# Walking a Helical Minibinder Across an EVE Domain

Target, an EVE domain-containing protein from Pseudomonadota: MKVSFWKLSQGTKEFSYAEILESIASGVVYVHKSTKAKGRSESAQGEDFVNAPIGDYFYLTHGNQGIYCIGQFTGPADIFSKHGHGWVERPFKFICAGVTRGAYDGEHKWWSPMDNSTFIKVPEAELKMFEDEILIPHFDLKLKKFGVKTKA

Starting binder, a 68-residue minibinder: MTRIERIKKVLKEYTDKLGIPYPPSSDDDEELKQYIIDMAEYAHEIGDKGEDYIEFDRVLLEFLAEFQ

Folding the sequences together gives this model.
């Protein structure tokens, strides 16, 4: 079993809050195909979005304006996005809403809401931190709920 | 009870408690969806995070997802 968790941020310059809500209602999320690799990463974020396996989870942010929900990819990427030219969309299943609208107050990581990254996998080595700083405080959930094992 | 009727019943309880506009009386899915979006935008803009309001915000997203 090899399910990953990702941060997926809908940027505040590109999406209004109403558009985030429409995204939830329609079950579709977006990354711009030109979104570049973060730092020295091997792959571009837009490429990672296309290649993320069906069944992987993400938590959805609106930049640093809020942590809203957990979703799960249900289908492949579509380059003919209704959000417009250059956007890639993927269908998702809504899993749960956040239990709070409180601000993220954890450490700065590429997968944290405070970073300007769009689509970043939570590394295996950092899954415990992700659980402690995102899943538990913002969703009242643990990684075990998703079949993701943490290494001691 | 239909999905729309269940959603409206729960939303009305919150709107009574919070003193905000009731959900639409029609059976139109799109009117209800738009009401949920409008209320979520209102809650977001106000920024009042009292316990009841946080719960309302969560419920709004859960119901919005039922339109997927």
């Amino acid at each position: 079993m090899k399910v990953s968790f990702w941060k997926l941020s809908q940027g505040t310059k590109e999406f209004s809050y109403a558009e985030i809500l429409e995204s939830i209602a329609s079950g579709v999320v977006y990354v711009h195909k030109s979104t570049k690799a973060k730092g020295r990463s091997e792959s571009a974020q837009g490429e990672d979005f296309v290649n993320a396996p069906i069944g992987d989870y993400f938590y959805l942010t609106h930049g640093n304006q809020g942590i809203y929900c957990i979703g799960q990819f249900t289908g492949p990427a579509d380059i003919f996005s209704k959000h417009g030219h250059g956007w890639v969309e993927r269908p998702f299943k809504f899993i749960c809403a956040g239990v709070t609208r409180g601000a993220y107050d954890g450490e700065h990581k590429w997968w944290s809401p405070m970073d300007n990254s769009t689509f970043i996998k939570v590394p295996e080595a950092e899954l415990k931190m992700f659980e402690d700083e995102i899943l538990i405080p913002h969703f009242d959930l643990k990684l075990k709920k998703f079949g993701v094992k943490t290494k001691a | 009870m239909t999905r729309i009727e269940r959603i409206k019943k729960v939303l009305k309880e919150y709107t009574d408690k919070l003193g905000i506009p009731y959900p639409p009386s029609s059976d139109d899915d799109e009117e209800l969806k738009q009401y949920i979006i409008d209320m979520a935008e209102y809650a977001h803009e106000i920024g009042d995070k009292g316990e009841d309001y946080i719960e309302f915000d969560r419920v709004l997203l859960e119901f919005l997802a039922e339109f997927q």

Everything below, structures and binding outcomes alike, is computed: the outcomes are predictions from scoring model-generated interfaces, not measurements.

The target site combines a helix, a strand region and a loop. The helix offers Y17, A18, L21, E22, I24 and A25, with G27 just beyond it. The strands offer Y68, F94 and A97, and the loop after them offers G98, V99 and R101. Most of this surface is greasy, with a negative charge at E22 and a positive one at R101.

The starting binder covers it with two helices. In helix 2, K33 forms a salt bridge with target E22, while I37, A40, E41 and H44 lie along the target's helix. In helix 3, D57 pairs with target R101, and R58, L61, E62, L64 and A65 cover the strands and the greasy helix face. At the tail, the Q68 side chain hydrogen-bonds to the backbone of target I24 and F94, and its own backbone bonds to that of A25.

Each candidate below modifies the running best, which is replaced only when a candidate is predicted to bind better.

## 1. R58Q/A65V

Both substitutions are in binder helix 3. In the starting design, R58 rests against target V99 and A65 against target F94. The predicted binding call for R58Q/A65V against the target is a large loss, so the starting design remains the running best. The model finds no arrangement it trusts, so there are no new contacts to read. Valine's extra bulk beside F94 may be hard to accommodate, but the pair cannot be separated.

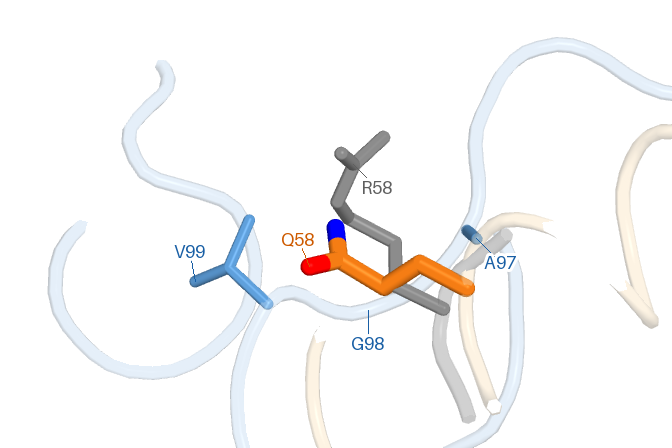
Close-up of R58Q near target A97, G98 and V99, with the old side chain gray, the new one orange and the target residues blue. Dashes in these pictures mark polar contacts in a single prediction; the text follows the consensus of the predictions, so the two can differ.

## 2. E62F/L64I

E62 packs against target F94 and A97, and its side chain hydrogen-bonds to the A97 backbone. L64 sits among target L21, I24 and A25. Given E62F/L64I, the variant is expected to roughly equal the running best in binding the target, and it is not carried forward. F62 keeps F94 but loses A97, while I64 keeps all three of its greasy neighbors. Elsewhere, H44 gains a hydrogen bond to target Y68, I54 reaches R101, and I37 trades L21 for A18. Aromatic contact with F94 may offset the lost hydrogen bond.

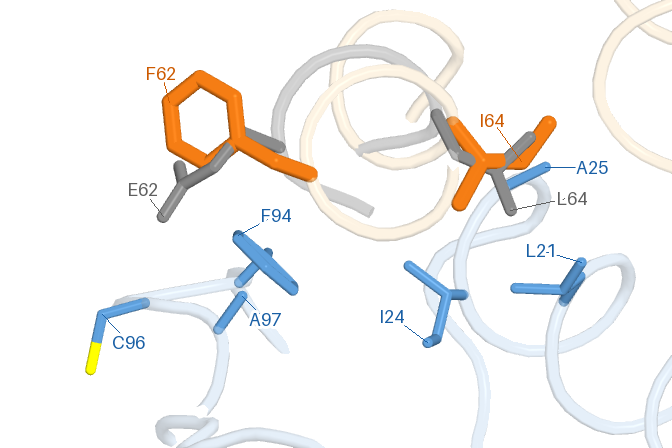
Close-up of L64I and E62F with target L21, I24, A25, F94, C96 and A97.

## 3. L64R/Q68L

This candidate changes the greasy contact at L64 (target L21, I24 and A25) and the polar tail residue Q68, which bonds to target I24, A25 and F94 and packs on G27. The predicted effect of L64R/Q68L on target engagement: strongly reduced relative to the running best, which stays in place. No trustworthy pose emerges. A likely reason is swapped polarity, with a charge placed in a greasy spot and a greasy side chain where hydrogen bonds were made.

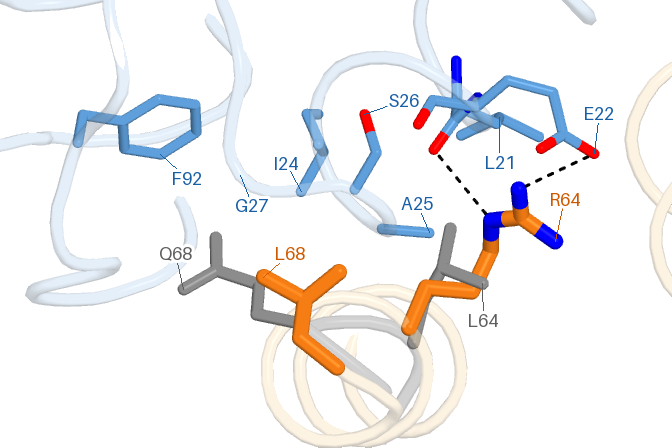
Close-up of Q68L and L64R with target L21, E22, I24, A25, S26, G27 and F92.

## 4. E62Y/L64H/Q68L

Three neighbors change at once: E62 on target F94 and A97, L64 on L21, I24 and A25, and Q68 with its hydrogen bonds to I24, A25 and F94. The predicted binding call for E62Y/L64H/Q68L against the target is a large loss, and the running best is unchanged. Again the model settles on no reliable pose. Leucine's side chain cannot replace glutamine's hydrogen bonds, which probably contributes, though the share of each substitution is unknown.

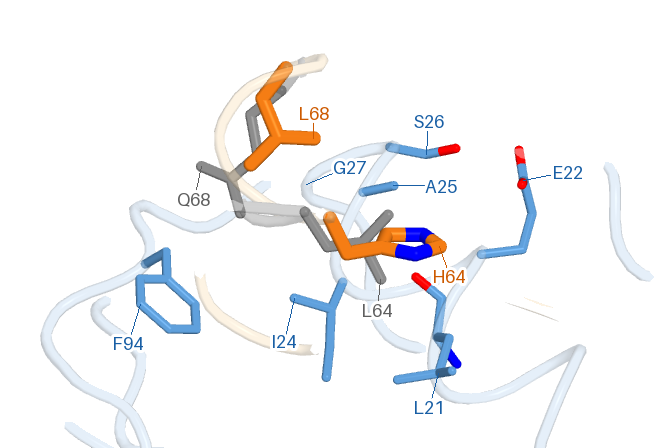
Close-up of Q68L and L64H with target L21, E22, I24, A25, S26, G27 and F94.

## 5. I37V/D57E/E62M

I37 packs on target L21 and E22, D57 forms a salt bridge with R101, and E62 touches F94 and A97. Given I37V/D57E/E62M, the variant is expected to perform about as well as the running best in binding the target, so it is set aside. V37 keeps only a faint contact with L21. E57 holds the salt bridge and adds a hydrogen bond to target Y17, while M62 keeps F94 but loses A97. L61, unchanged, lets go of Y68. The preserved negative charge opposite R101 may help balance the losses.

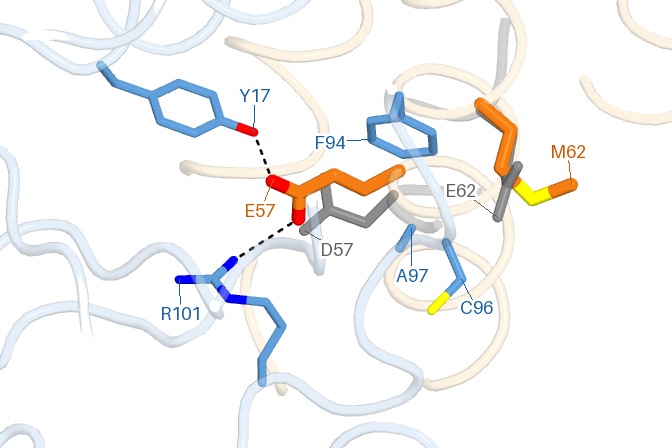
Close-up of E62M and D57E with target Y17, F94, C96, A97 and R101.

## 6. E62R/Q68R

Here two arginines enter, one at E62, which sits on target F94 and A97, and one at Q68, the tail residue bonded to I24, A25 and F94. The predicted effect of E62R/Q68R on target engagement: greatly reduced relative to the running best, which is retained. R62 only grazes F94. R68 keeps its backbone bond to A25 but loses the side-chain hydrogen bonds and the contact with G27, and I37 drops E22. Losing the glutamine's side-chain bonds is a plausible cause, though R62 may contribute.

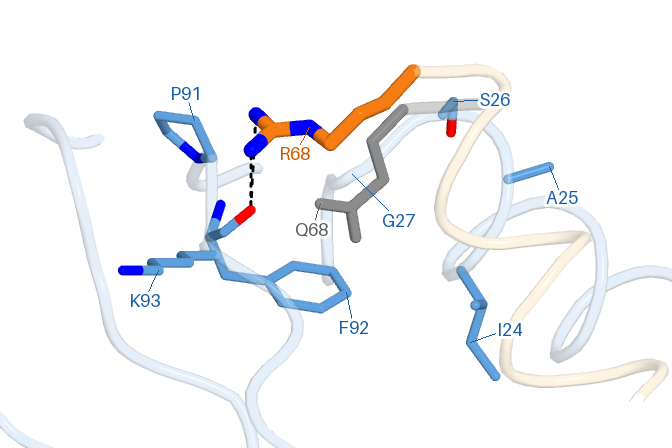
Close-up of Q68R with target I24, A25, S26, G27, P91, F92 and K93.

## 7. D29E/E41V/L61F

D29 has no steady contact with the target. E41 packs on target A18, and L61 packs on Y68 and A97. The predicted binding call for D29E/E41V/L61F against the target is a gain, and this candidate becomes the running best. F61 now reaches target Y17, L21, I24, F94, A97 and R101, though no longer Y68. V41 stays on A18, E29 still touches nothing steadily, and K33 gains A25. E62 gives up A97, including the hydrogen bond. The larger aromatic ring at 61 probably helps, but the three substitutions arrived together.

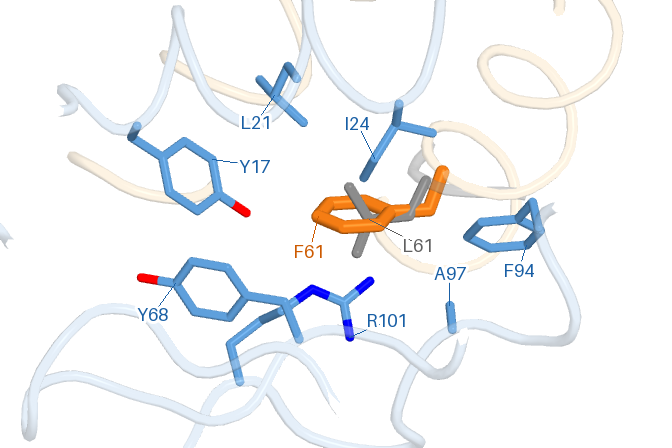
Close-up of L61F with target Y17, L21, I24, Y68, F94, A97 and R101.

## 8. I37T/F61W

I37 packs on target L21 and E22, and F61 fills the space among Y17, L21, I24, F94, A97 and R101. Given I37T/F61W, the variant is expected to come out level with the running best in binding the target, and it is not adopted. T37 keeps L21 but loses E22. W61 gains a hydrogen bond to Y17 and contacts with Y68 and C69, but gives up F94. L64 also loses I24, and Q68 no longer packs on F94. Tryptophan is aromatic like phenylalanine, which may be why it is tolerated.

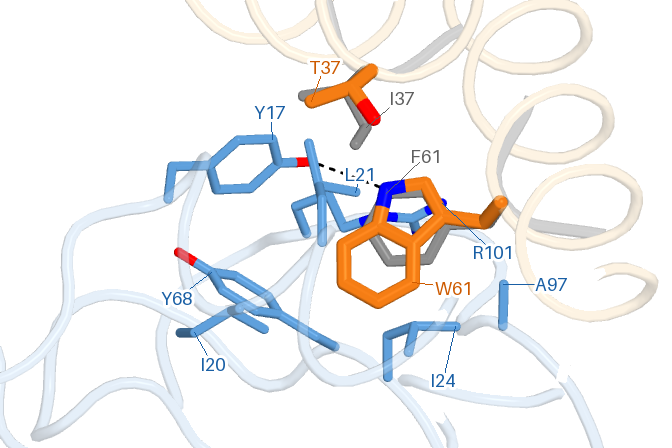
Close-up of F61W and I37T with target Y17, I20, L21, I24, Y68, A97 and R101.

## 9. V41E/A65G

V41 packs on target A18, and A65 packs on F94. This candidate restores the original glutamate at 41 and strips the side chain at 65. The predicted effect of V41E/A65G on target engagement: reduced relative to the running best, which stays. E41 still packs on A18, whereas G65 makes only faint contact with I24 and F94. Glycine has almost nothing to offer F94, a likely part of the loss, although the charge returned at 41 could also matter.

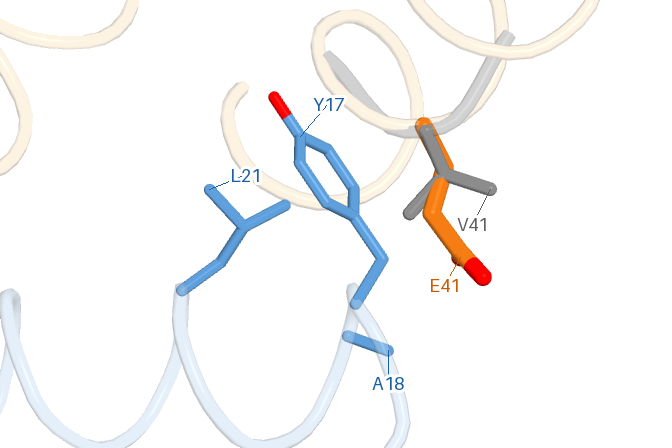
Close-up of V41E with target Y17, A18 and L21.

## 10. E62D/L64P

In the running best, E62 has only a light contact with target F94, while L64 packs firmly on L21, I24 and A25. The predicted binding call for E62D/L64P against the target is a large loss, and the running best holds. D62 brushes A97 instead, P64 keeps only A25, and A40 loses L21. Proline is smaller than leucine and awkward within a helix, so L64P is the likelier culprit, but E62D is not cleared.

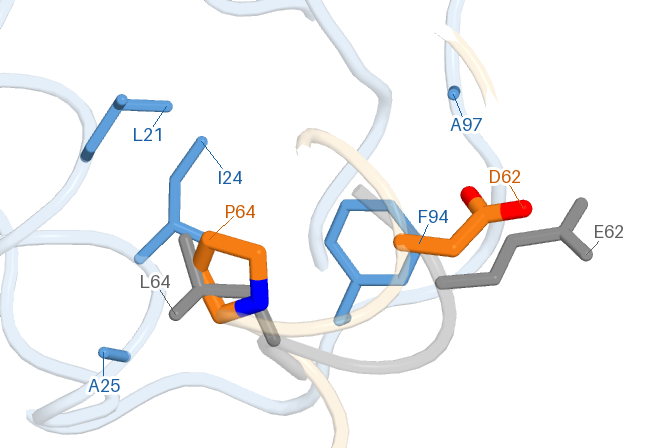
Close-up of L64P and E62D with target L21, I24, A25, F94 and A97.

## 11. Q34D/R58K/F67M

Q34 has no steady target contact. R58 lightly touches target A97, V99 and R101, and F67 lightly touches A25. Given Q34D/R58K/F67M, the variant is expected to fall far short of the running best in binding the target, and it is dropped. K58 keeps only a faint touch on R101, and M67 stays lightly on A25. The clearest change is at unmodified Q68, which loses its backbone bond to A25 and its packing on F94. The contacts do not show which substitution causes this.

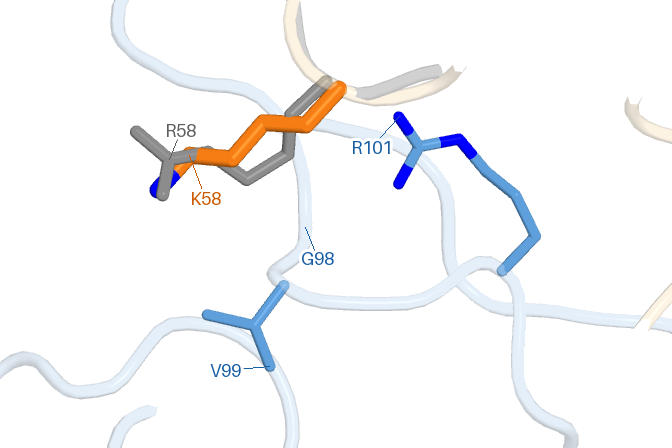
Close-up of R58K with target G98, V99 and R101.

## 12. A40P/V41L/F61L

A40 packs on target L21, V41 on A18, and F61 on a broad patch from Y17 to R101. The predicted effect of A40P/V41L/F61L on target engagement: severely reduced relative to the running best, which carries on. P40 still packs on L21, L41 moves from A18 to Y17, and L61 returns to Y68 and A97. E62 recovers its A97 contacts. The lost contacts look modest for so large a drop; proline's poor fit within a helix may explain more.

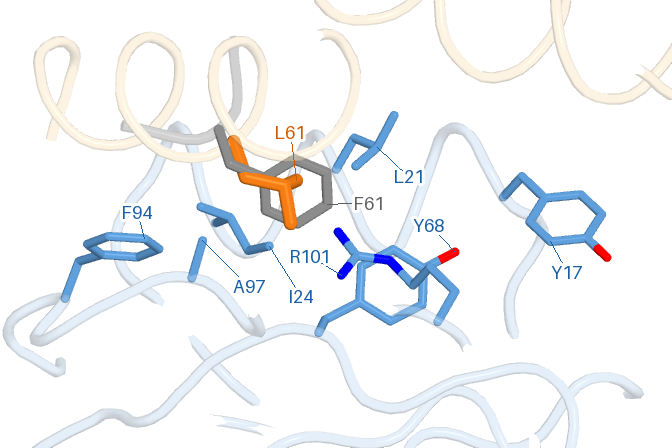
Close-up of F61L with target Y17, L21, I24, Y68, F94, A97 and R101.

## 13. V41F/E62I/Q68M

V41 packs on target A18, E62 lightly touches F94, and Q68 anchors the tail to I24, A25, G27 and F94. The predicted binding call for V41F/E62I/Q68M against the target is a large loss, leaving the running best as it was. The model offers no dependable pose, so the new side chains cannot be placed. Methionine cannot reproduce the glutamine side chain's hydrogen bonds, which is a reasonable suspect among the three.

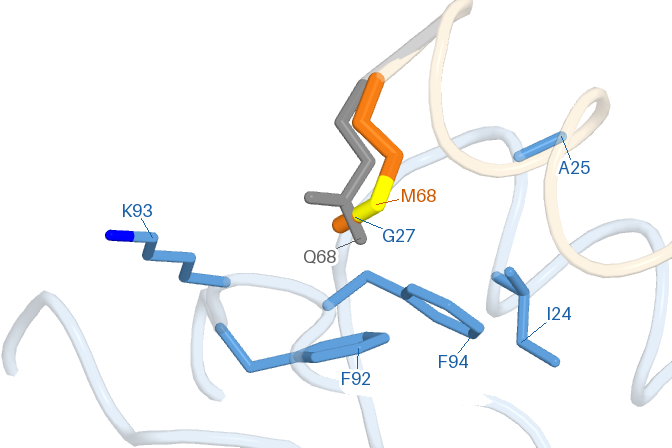
Close-up of Q68M with target I24, A25, G27, F92, K93 and F94.

## 14. H44E/D57T/F61L

H44 packs on target Y17, D57 forms a salt bridge with R101, and F61 covers its broad greasy patch. Given H44E/D57T/F61L, the variant is expected to match the running best closely in binding the target, so nothing is carried forward. E44 stays on Y17 and forms its own salt bridge with R101, while T57 barely reaches Y17 and R101. L61 falls back to Y68 and A97, and E62 regains A97. The negative charge facing R101 has in effect moved from 57 to 44, which may compensate for what is lost.

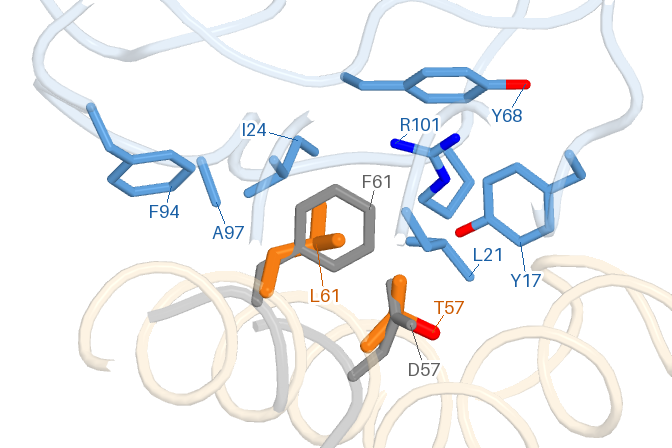
Close-up of F61L and D57T with target Y17, L21, I24, Y68, F94, A97 and R101.

## 15. F67Q/Q68N

F67 lightly touches target A25, and Q68 bonds to I24, A25 and F94. The predicted effect of F67Q/Q68N on target engagement: sharply reduced relative to the running best, which remains. Q67 still grazes A25. N68 keeps a hydrogen bond to the I24 backbone and packs on S26 and G27, but loses its bonds to F94 and A25. I37 and K33 also lose their greasy contacts, despite new ones from I54 to T100 and R101. Asparagine's shorter side chain may not span both partners, though F67Q could contribute.

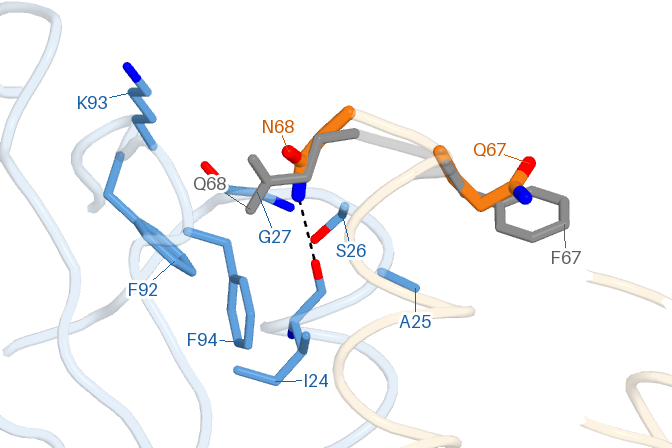
Close-up of Q68N and F67Q with target I24, A25, S26, G27, F92, K93 and F94.

## 16. Q34K/D57E/L64H

Q34 has no steady target contact, D57 pairs with target R101, and L64 packs on L21, I24 and A25. The predicted binding call for Q34K/D57E/L64H against the target is a large loss, and the running best is kept. E57 retains the salt bridge and adds a hydrogen bond to Y17, and E62 regains A97. H64 holds L21 and I24 but loses A25, while K33 loses A25 and I37 loses E22. Histidine is more polar than leucine and so probably suits this greasy spot less well.

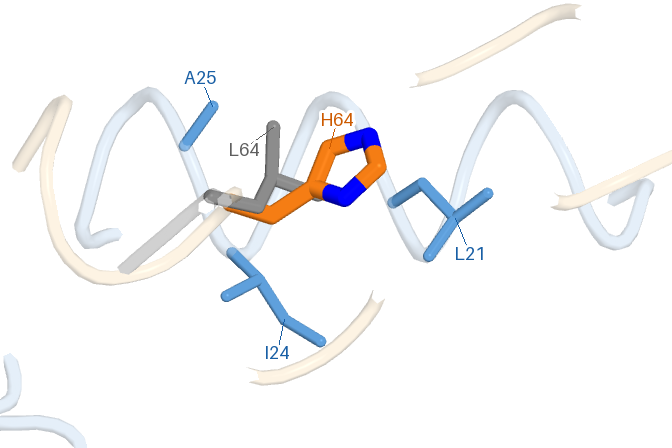
Close-up of L64H with target L21, I24 and A25.

## 17. A43L/R58H

A43 has no steady contact with the target, and R58 only lightly touches target A97, V99 and R101. Given A43L/R58H, the variant is expected to surpass the running best in binding the target, and it takes over that role. L43 still makes no steady contact, while H58 packs properly on A97. Histidine's compact aromatic ring may suit this spot better than a long, flexible chain, but a contribution from A43L cannot be excluded.

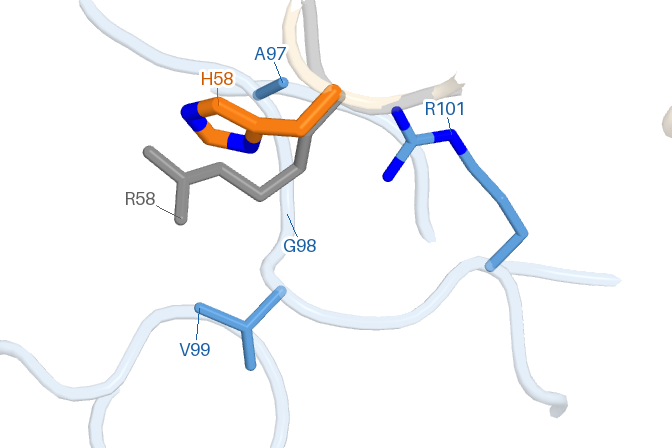
Close-up of R58H with target A97, G98, V99 and R101.

## 18. I37K/E62Y

I37 packs on target L21 and E22, and E62 packs on F94. The predicted effect of I37K/E62Y on target engagement: comparable to the running best, so the substitutions are not kept. K37 gives up L21 but forms a salt bridge with E22, as does K33. Y62 packs on F94, C96 and A97 and hydrogen-bonds to the A97 backbone. The contacts look richer without any predicted gain; the greasy contact lost at L21 may offset them.

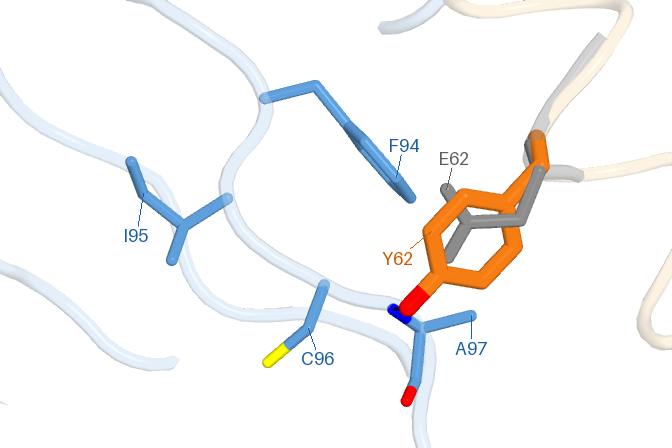
Close-up of E62Y with target F94, I95, C96 and A97.

## The overall best

The best design is the one reached with A43L/R58H. It carries D29E, E41V, A43L, R58H and L61F, and is predicted to bind better than the starting design.

Final binder: MTRIERIKKVLKEYTDKLGIPYPPSSDDEEELKQYIIDMAVYLHEIGDKGEDYIEFDHVLFEFLAEFQ

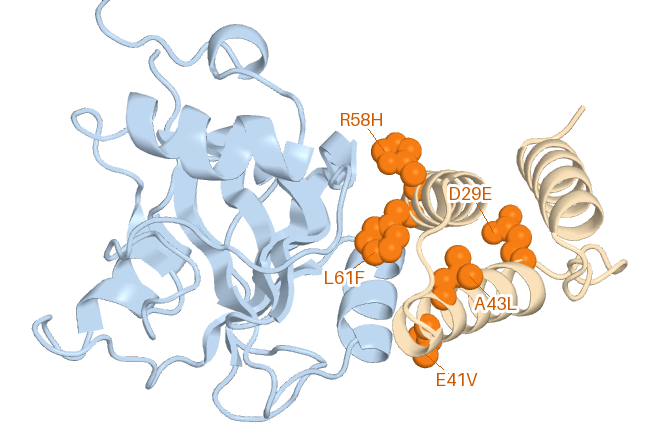
The whole final complex, with the target pale blue, the binder pale orange and the side chains that differ from the start shown as orange spheres.

## What this target wants from a binder

The predictions favor a greasy helix 3 closed off by a polar tail. Position 68 gives the most consistent signal: glutamine bonds to the backbone of target I24, A25 and F94, and every candidate replacing it, whether with leucine, arginine, methionine or asparagine, is predicted to do far worse. Each also carried other substitutions, so the lesson is strong but not isolated.

Position 64 wants a branched greasy side chain against target L21, I24 and A25. Isoleucine is tolerated; arginine, histidine and proline appear only in large predicted losses. Position 61 favors a large aromatic. Phenylalanine arrives with a gain and tryptophan holds level, yet leucine also holds level when H44E/D57T accompanies it, so the preference is not absolute.

Position 65 seems best left as alanine beside target F94, since both valine and glycine accompany losses. At 58, histidine is the favored choice over arginine, lysine or glutamine, again without an isolated test. An acid facing target R101 is worth keeping, from position 57 or perhaps 44.

Some positions look forgiving. At 37, valine, threonine and lysine all accompany level outcomes. At 62, phenylalanine, methionine and tyrosine can each do so, while arginine, aspartate and isoleucine appear only in large losses. Valine at 41 suits target A18, though its own contribution is unproven.

The main things to avoid are charge at 64, loss of glutamine at 68, and proline within either binding helix. New contacts alone are also a weak promise: several candidates gain them without any predicted improvement.